The starting design was a 63-residue minibinder that laid two helices across a loop-rich face of the C-deglycosylation enzyme beta subunit from Bacillota. Every structure here was modeled, and every statement about binding is a prediction drawn from those models, not a measurement.

Target sequence: MLEANVIQYRGFHNMEENGRIVGFQICVRSDYYRGIWLSQLRPGKVVVDGVTYPKEQVHWEINHREYTVEELAEASDAFWRITDVAALKIYQEGGLAQGFHDVSVRFAASCSYMPPFLDQFDENGDSCSFHGGTYTREHMVIV

Starting design: GRQAAIRAFNRMRRALDRQIRAIIDQMDPPDEEEIERVQDAGDALMQSAMAEFLAFLKELENQ

Folding the sequences together gives this model.
């Protein structure tokens, strides 16, 4: 069962390959009740303990497929359901230290029925007005 | 003014989205057909709210 929070407590952990920690992941749910075609998704940055990971460093795993930001923009027939999580993966040797972390994730989705003037845009020109913006969760635990 | 009205509409729209999502989240077990019915009803409500808001903005411009 997904939590009401966009950022999920479950699925927050380091990633391992061949016994080495190669990065970490954060799970999020769609905040749009309908669900999102991946071509509508406007990925943004991740911030952990004040350290910024720009959107180009964040890989999105949805429906068992991992996408770069560029691949998301070209995904024409993939759908992110309201009942599914996305894993936001950041490849960084050593991952995150054990203990508590404060996490922030930014993303939004476009909506074809919304006039452009209703979109809010951040300093990078990314839309954040429809089912989007910055989501935060404090005291996320790496074990 | 115009920007304040846009901000208020977006707050209302997000609040409505959260309510619709909460209805879906309370289903146990989840039922695909019922989820779609709630999603379709939410779409109709959002489209109606958008149409009313656009009419309001047009009236504001005509003052």

Residues belong to the binder unless marked as the target's. D17, I20 and R21 of helix 1 surrounded target Y33 together with Q39, G42, D43 and M46 of helix 2. Salt bridges joined D25 to target R29, E32 to target R81, and D40 and D43 to target R34. Farther along, I6, M50, F53, L54 and L57 covered a hydrophobic stretch spanning target Y113 to L118. This design was the first incumbent, the best so far, on which mutants were built and against which they were compared.

## Mutant 1

D25→E with G42→F was predicted to bind worse. E25 kept the salt bridge to target R29, while F42 rested against target Y33 without glycine's backbone hydrogen bond. The added ring may have crowded the tyrosine, although neither mutation was tried alone.

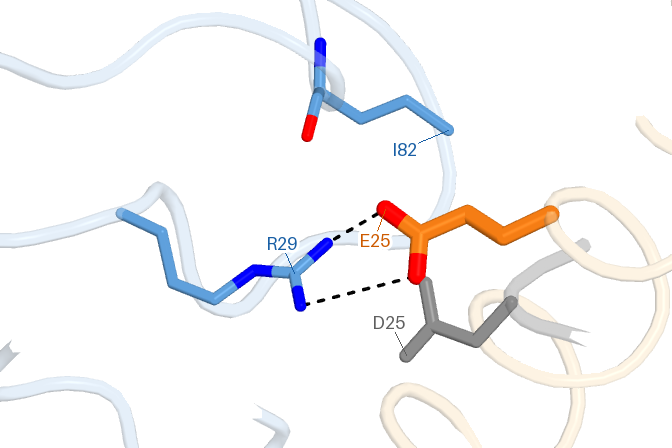
D25→E beside target R29 and I82, with the old side chain gray, the new one orange and target residues blue. Dashes in these pictures mark polar contacts in a single prediction; a bond that most other predictions lack is treated as absent in the text.

## Mutant 2

The calculation strongly disfavored I20→V with R21→E, and the binder could not be placed reliably. Both original residues had touched target Y33, and R21 also met target I82. Removing the like-charge pairing with target R29 looks helpful, but shortening both side chains may have cost too much packing.

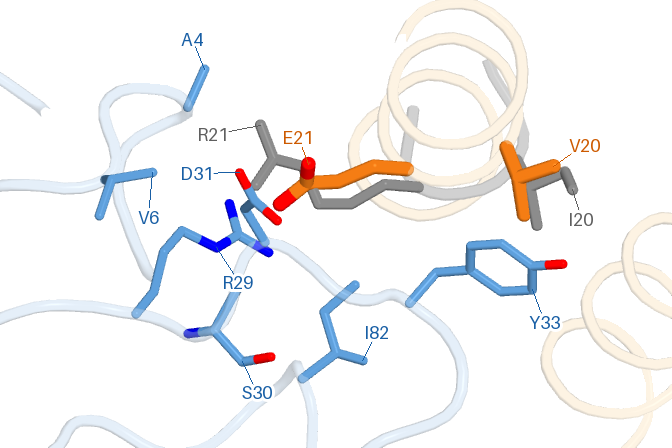
I20→V and R21→E, with target residues including R29, Y33 and I82.

## Mutant 3

With F9→I, E32→N and D40→R, predicted binding was weaker. The salt bridges to target R81 and R34 disappeared, as did a light touch on target L118. Replacing acids that faced arginines, in one case with a positive charge, is a likely cause.

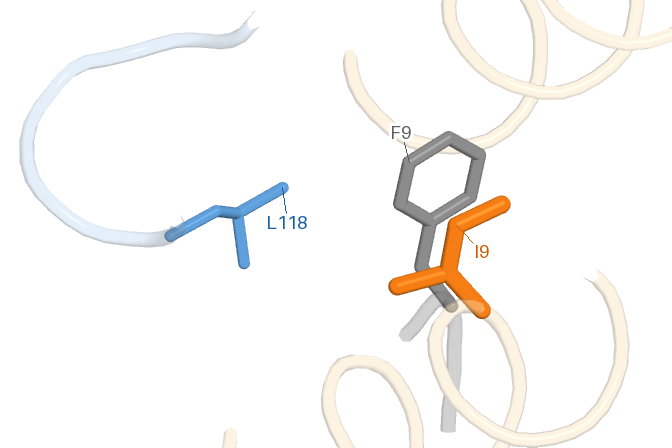
F9→I near target L118.

## Mutant 4

I6→W, R13→E and Q39→F were together predicted to bind far worse, with no dependable binding mode. I6 had lain against target F117 and L118, and R13 against target M114 and F130. Q39 had hydrogen-bonded to the backbone of target Y33, which a phenyl ring cannot do. Any of the three could be responsible.

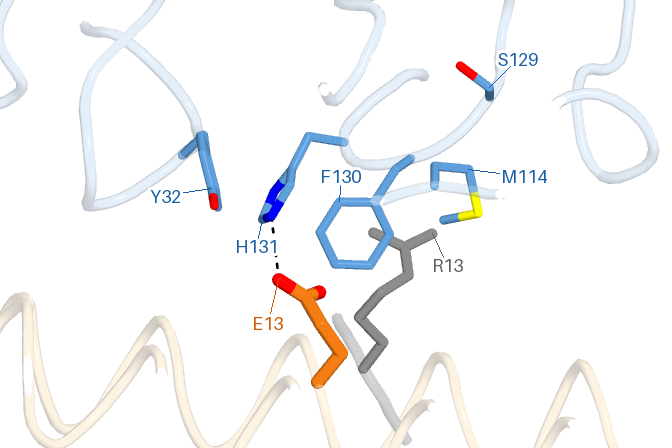
R13→E, with target residues including M114, F130 and H131.

## Mutant 5

R13→E with R14→M was heavily disfavored by the calculation, and its placement was uncertain. R14 had only grazed target S129, so suspicion falls on E13, shared with mutant 4. A short, charged glutamate probably replaces arginine's long stem poorly against target M114 and F130.

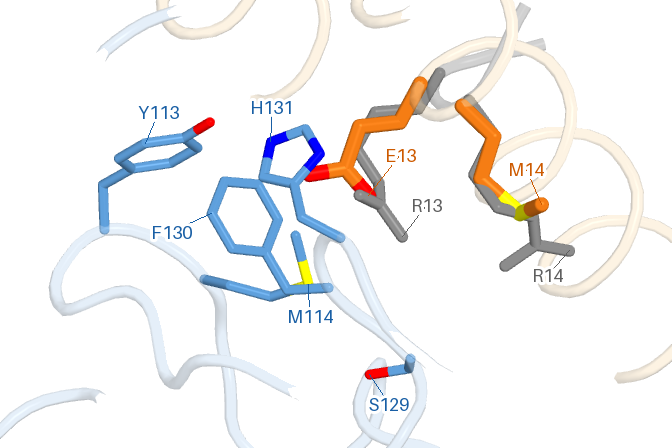
R13→E and R14→M laid onto the incumbent's pose, near target M114, S129 and F130.

## Mutant 6

Combining D25→E, D40→G and F53→I weakened predicted binding. E25 still paired with target R29, but G40 lost the bridge to target R34, and I53 fell short of target L118. Either loss could matter, and glycine also tends to destabilize helices.

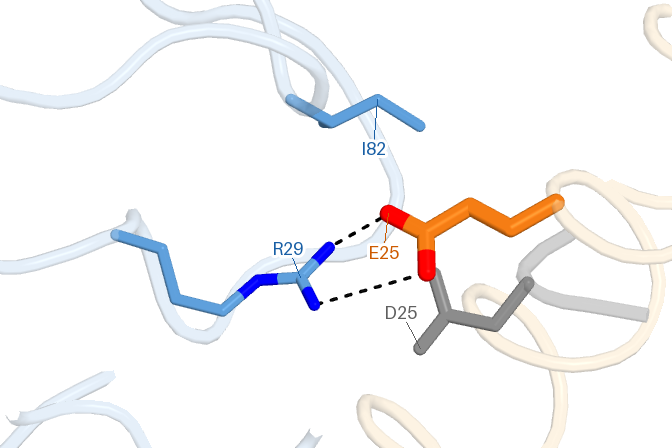
D25→E with target R29 and I82.

## Mutant 7

The mutant carrying I35→V and G42→D was predicted to bind worse. V35 gave up a faint contact with target T83. D42 hydrogen-bonded to target Y33, but the backbone bonds from positions 42 and 43 to that tyrosine were gone. Together with mutant 1, this suggests that glycine lets the tyrosine approach the helix closely.

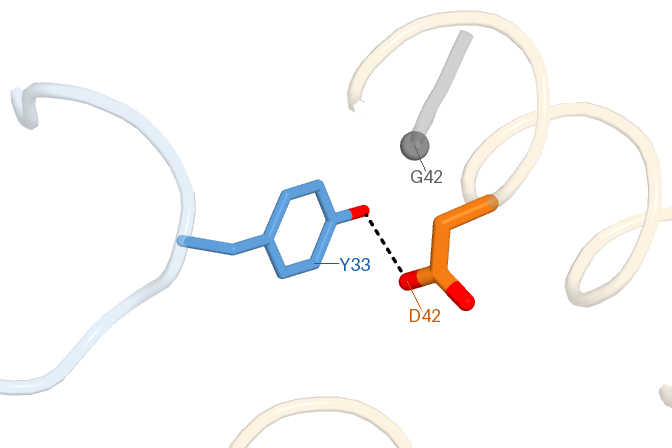
G42→D beside target Y33.

## Mutant 8

F9→I, Q39→R and M46→K left predicted binding about the same, and the incumbent stayed. None of the new residues made a lasting contact, whereas Q39 and M46 had both met target Y33. The binder sat differently, so the contacts do not explain the tie or show that these positions are dispensable in the original pose.

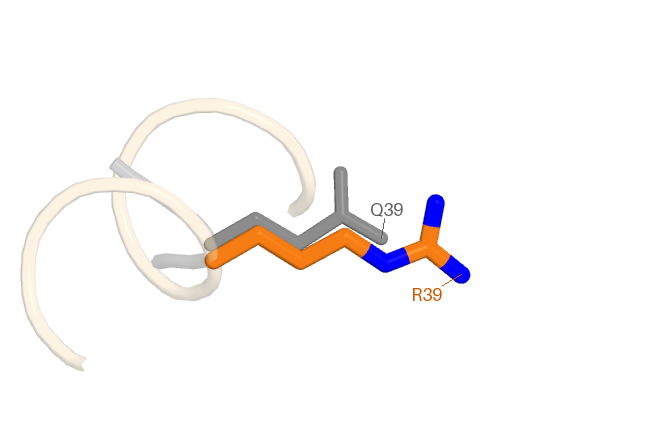
Q39→R, with the old binder laid onto the new pose and no target residue near enough to draw.

## Mutant 9

After Q39→Y and F53→I, predicted binding was much weaker and no trustworthy pose emerged. Q39 had fitted against target Y33 and R34, and F53 against target L118. As in mutant 4, a ring at position 39 may have been too bulky, though I53 had also appeared in a disfavored mutant.

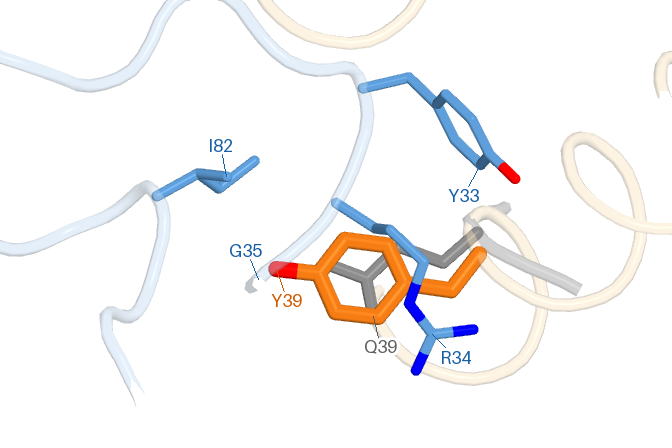
Q39→Y among target Y33, R34, G35 and I82.

## Mutant 10

D25→E with D43→T was disfavored by the calculation. E25 again held its salt bridge, though R21 slipped off target I82. T43 hydrogen-bonded to target Y33 and R34 but, being neutral, could not form a salt bridge. The missing charge may explain the result, although E25 cannot be ruled out.

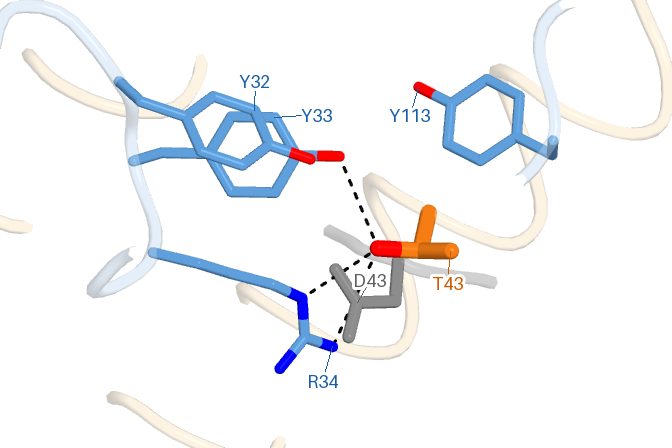
D43→T with target Y32, Y33, R34 and Y113.

## Mutant 11

F9→I, R21→Q and D43→N gave far weaker predicted binding. I9 lost touch with target L118, and Q21 left target Y33 and I82 for target A4 and R29. N43 exchanged the salt bridge to target R34 for a hydrogen bond and packing, again suggesting that the charge matters.

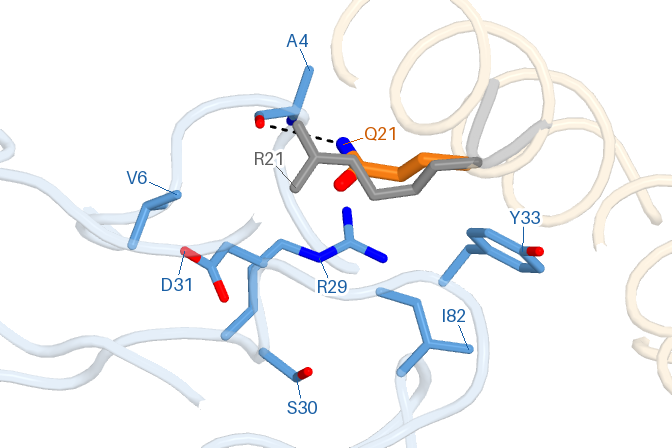
R21→Q, with target residues including A4, R29, Y33 and I82.

## Mutant 12

R13→Y with R21→Q made little difference to predicted binding and was not kept. Y13 hydrogen-bonded to target Y113 and H131 while staying against target F130. This time Q21 remained on target Y33 and I82 and hydrogen-bonded to target R29. Neither arginine's charge seems essential if packing survives.

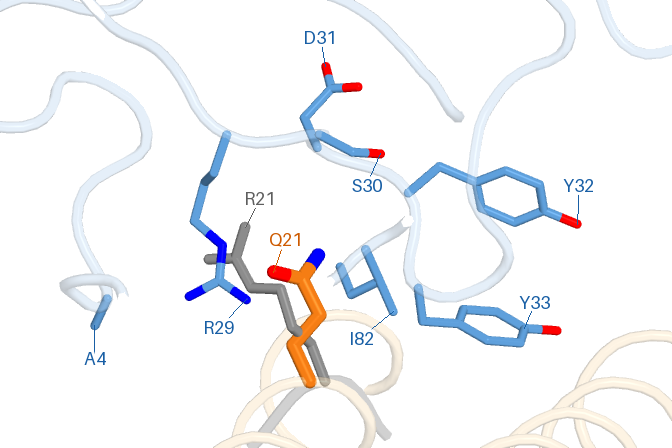
R21→Q near target R29, Y32, Y33 and I82.

## Mutant 13

A4→E with N10→H was favored by the calculation and became the incumbent. E4 had no stable target contact. H10 preserved the hydrogen bond to the backbone of target L118 and added packing against target M114 and S129, while R14 gained a bond to the backbone of target C128. A ring that both packs and hydrogen-bonds plausibly helped, though the mutations were not separated.

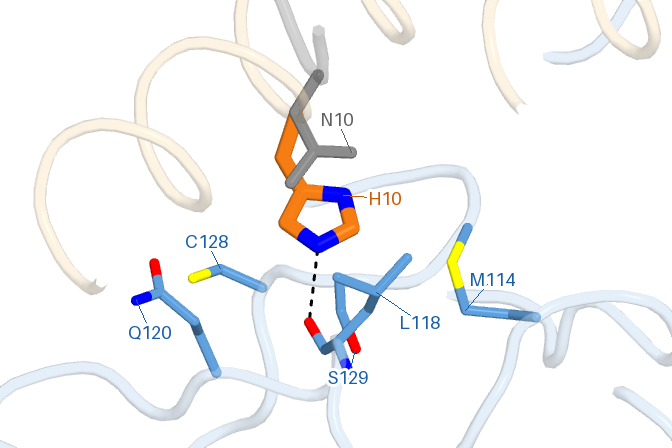
N10→H among target M114, L118, Q120, C128 and S129.

## Mutant 14

Added to the new incumbent, D43→E and L54→F were predicted to bind much worse. F54 spread from target F117 onto target P115 and L118, while M50 lost the latter. E43 kept the bridge to target R34 but lost the side-chain hydrogen bond to target Y33, and Q39 lost one to target R34. The larger side chains may have disturbed their neighbors' fit.

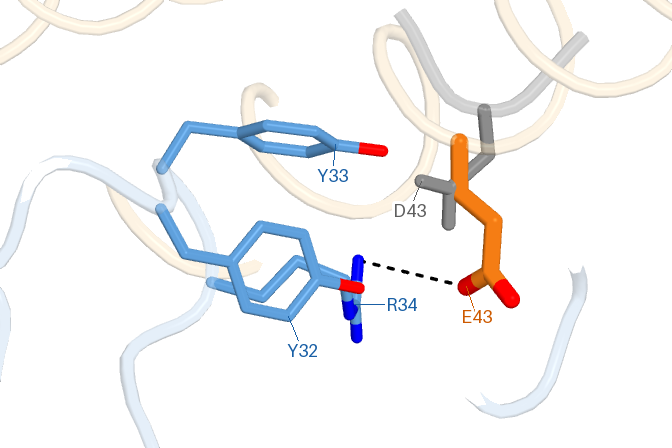
D43→E beside target Y32, Y33 and R34.

## Mutant 15

The calculation strongly disfavored F9→V with L54→M. M54 still lay on target F117, and V9 lost only a glancing contact with target L118. Elsewhere, H10 lost its bond to that residue's backbone, and Q3 and I6 lost contacts with target Q120. Helix 1 may have shifted, but the mutated residues' own contacts hardly explain so large a drop.

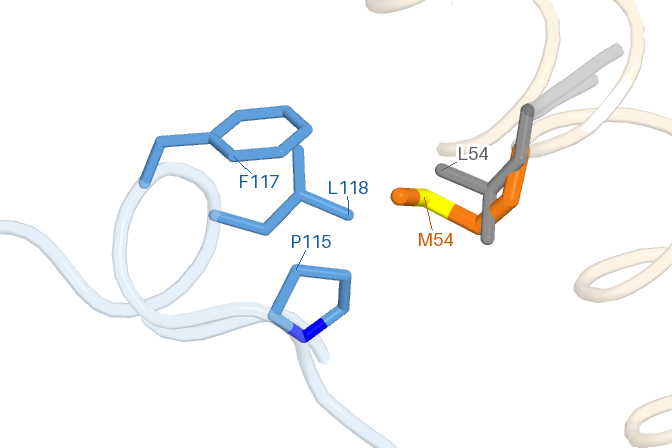
L54→M with target P115, F117 and L118.

## Mutant 16

With R14→K, L16→H and Q26→A, predicted binding was stronger, and this mutant became the incumbent. K14 kept the hydrogen bond to the backbone of target C128, packed against that residue, and also bonded to the backbone of target F130. H16 brushed target Y33, while A26 made no regular contact. Lysine's amine suits exposed backbone carbonyls and may have helped offset lost contacts with target R29 and L118, but its share is unknown.

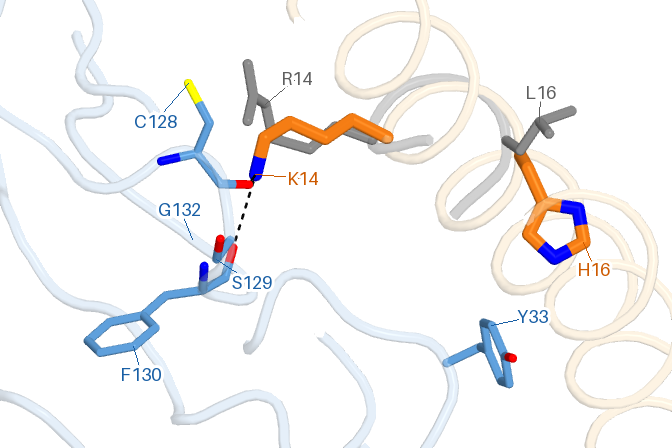
R14→K and L16→H with target Y33, C128, S129, F130 and G132.

## What the target wants

Mutant 16 was the best design overall. Carrying A4→E, N10→H, R14→K, L16→H and Q26→A, it was predicted to bind far better than the start, with a confidently modeled interface.

Final design: GRQEAIRAFHRMRKAHDRQIRAIIDAMDPPDEEEIERVQDAGDALMQSAMAEFLAFLKELENQ

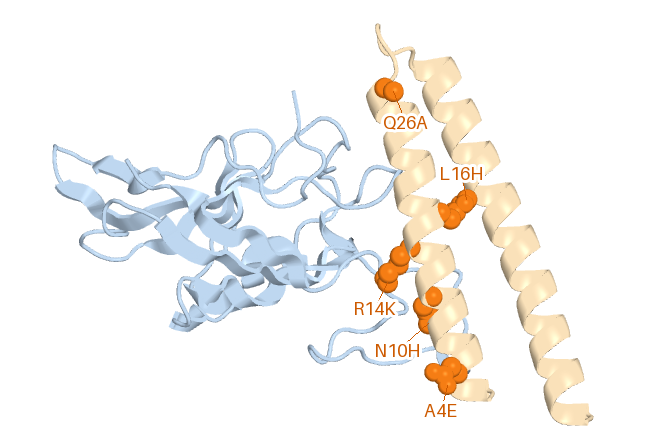
The final complex, with the target pale blue, the binder pale orange and side chains changed from the start as orange spheres.

The predictions favor enclosing target Y33 with D17, I20, R21 and Q39, with glycine leaving room at position 42. They favor acids at 40 and 43 facing target R34, particularly aspartate at 43, which also hydrogen-bonds to the tyrosine. Nonpolar I6, M50 and L54 cover the stretch from target Y113 to L118, while H10 and K14 combine packing with hydrogen bonds to the target's loop backbone.

The calculation disfavored mutants with glutamate at 13, 21 or 25, aromatics at 39, a replaced aspartate at 40 or 43, isoleucine at 53, or phenylalanine or methionine at 54. Shrinking F9 never accompanied a gain. Because mutations always came in groups, each of these preferences remains an inference.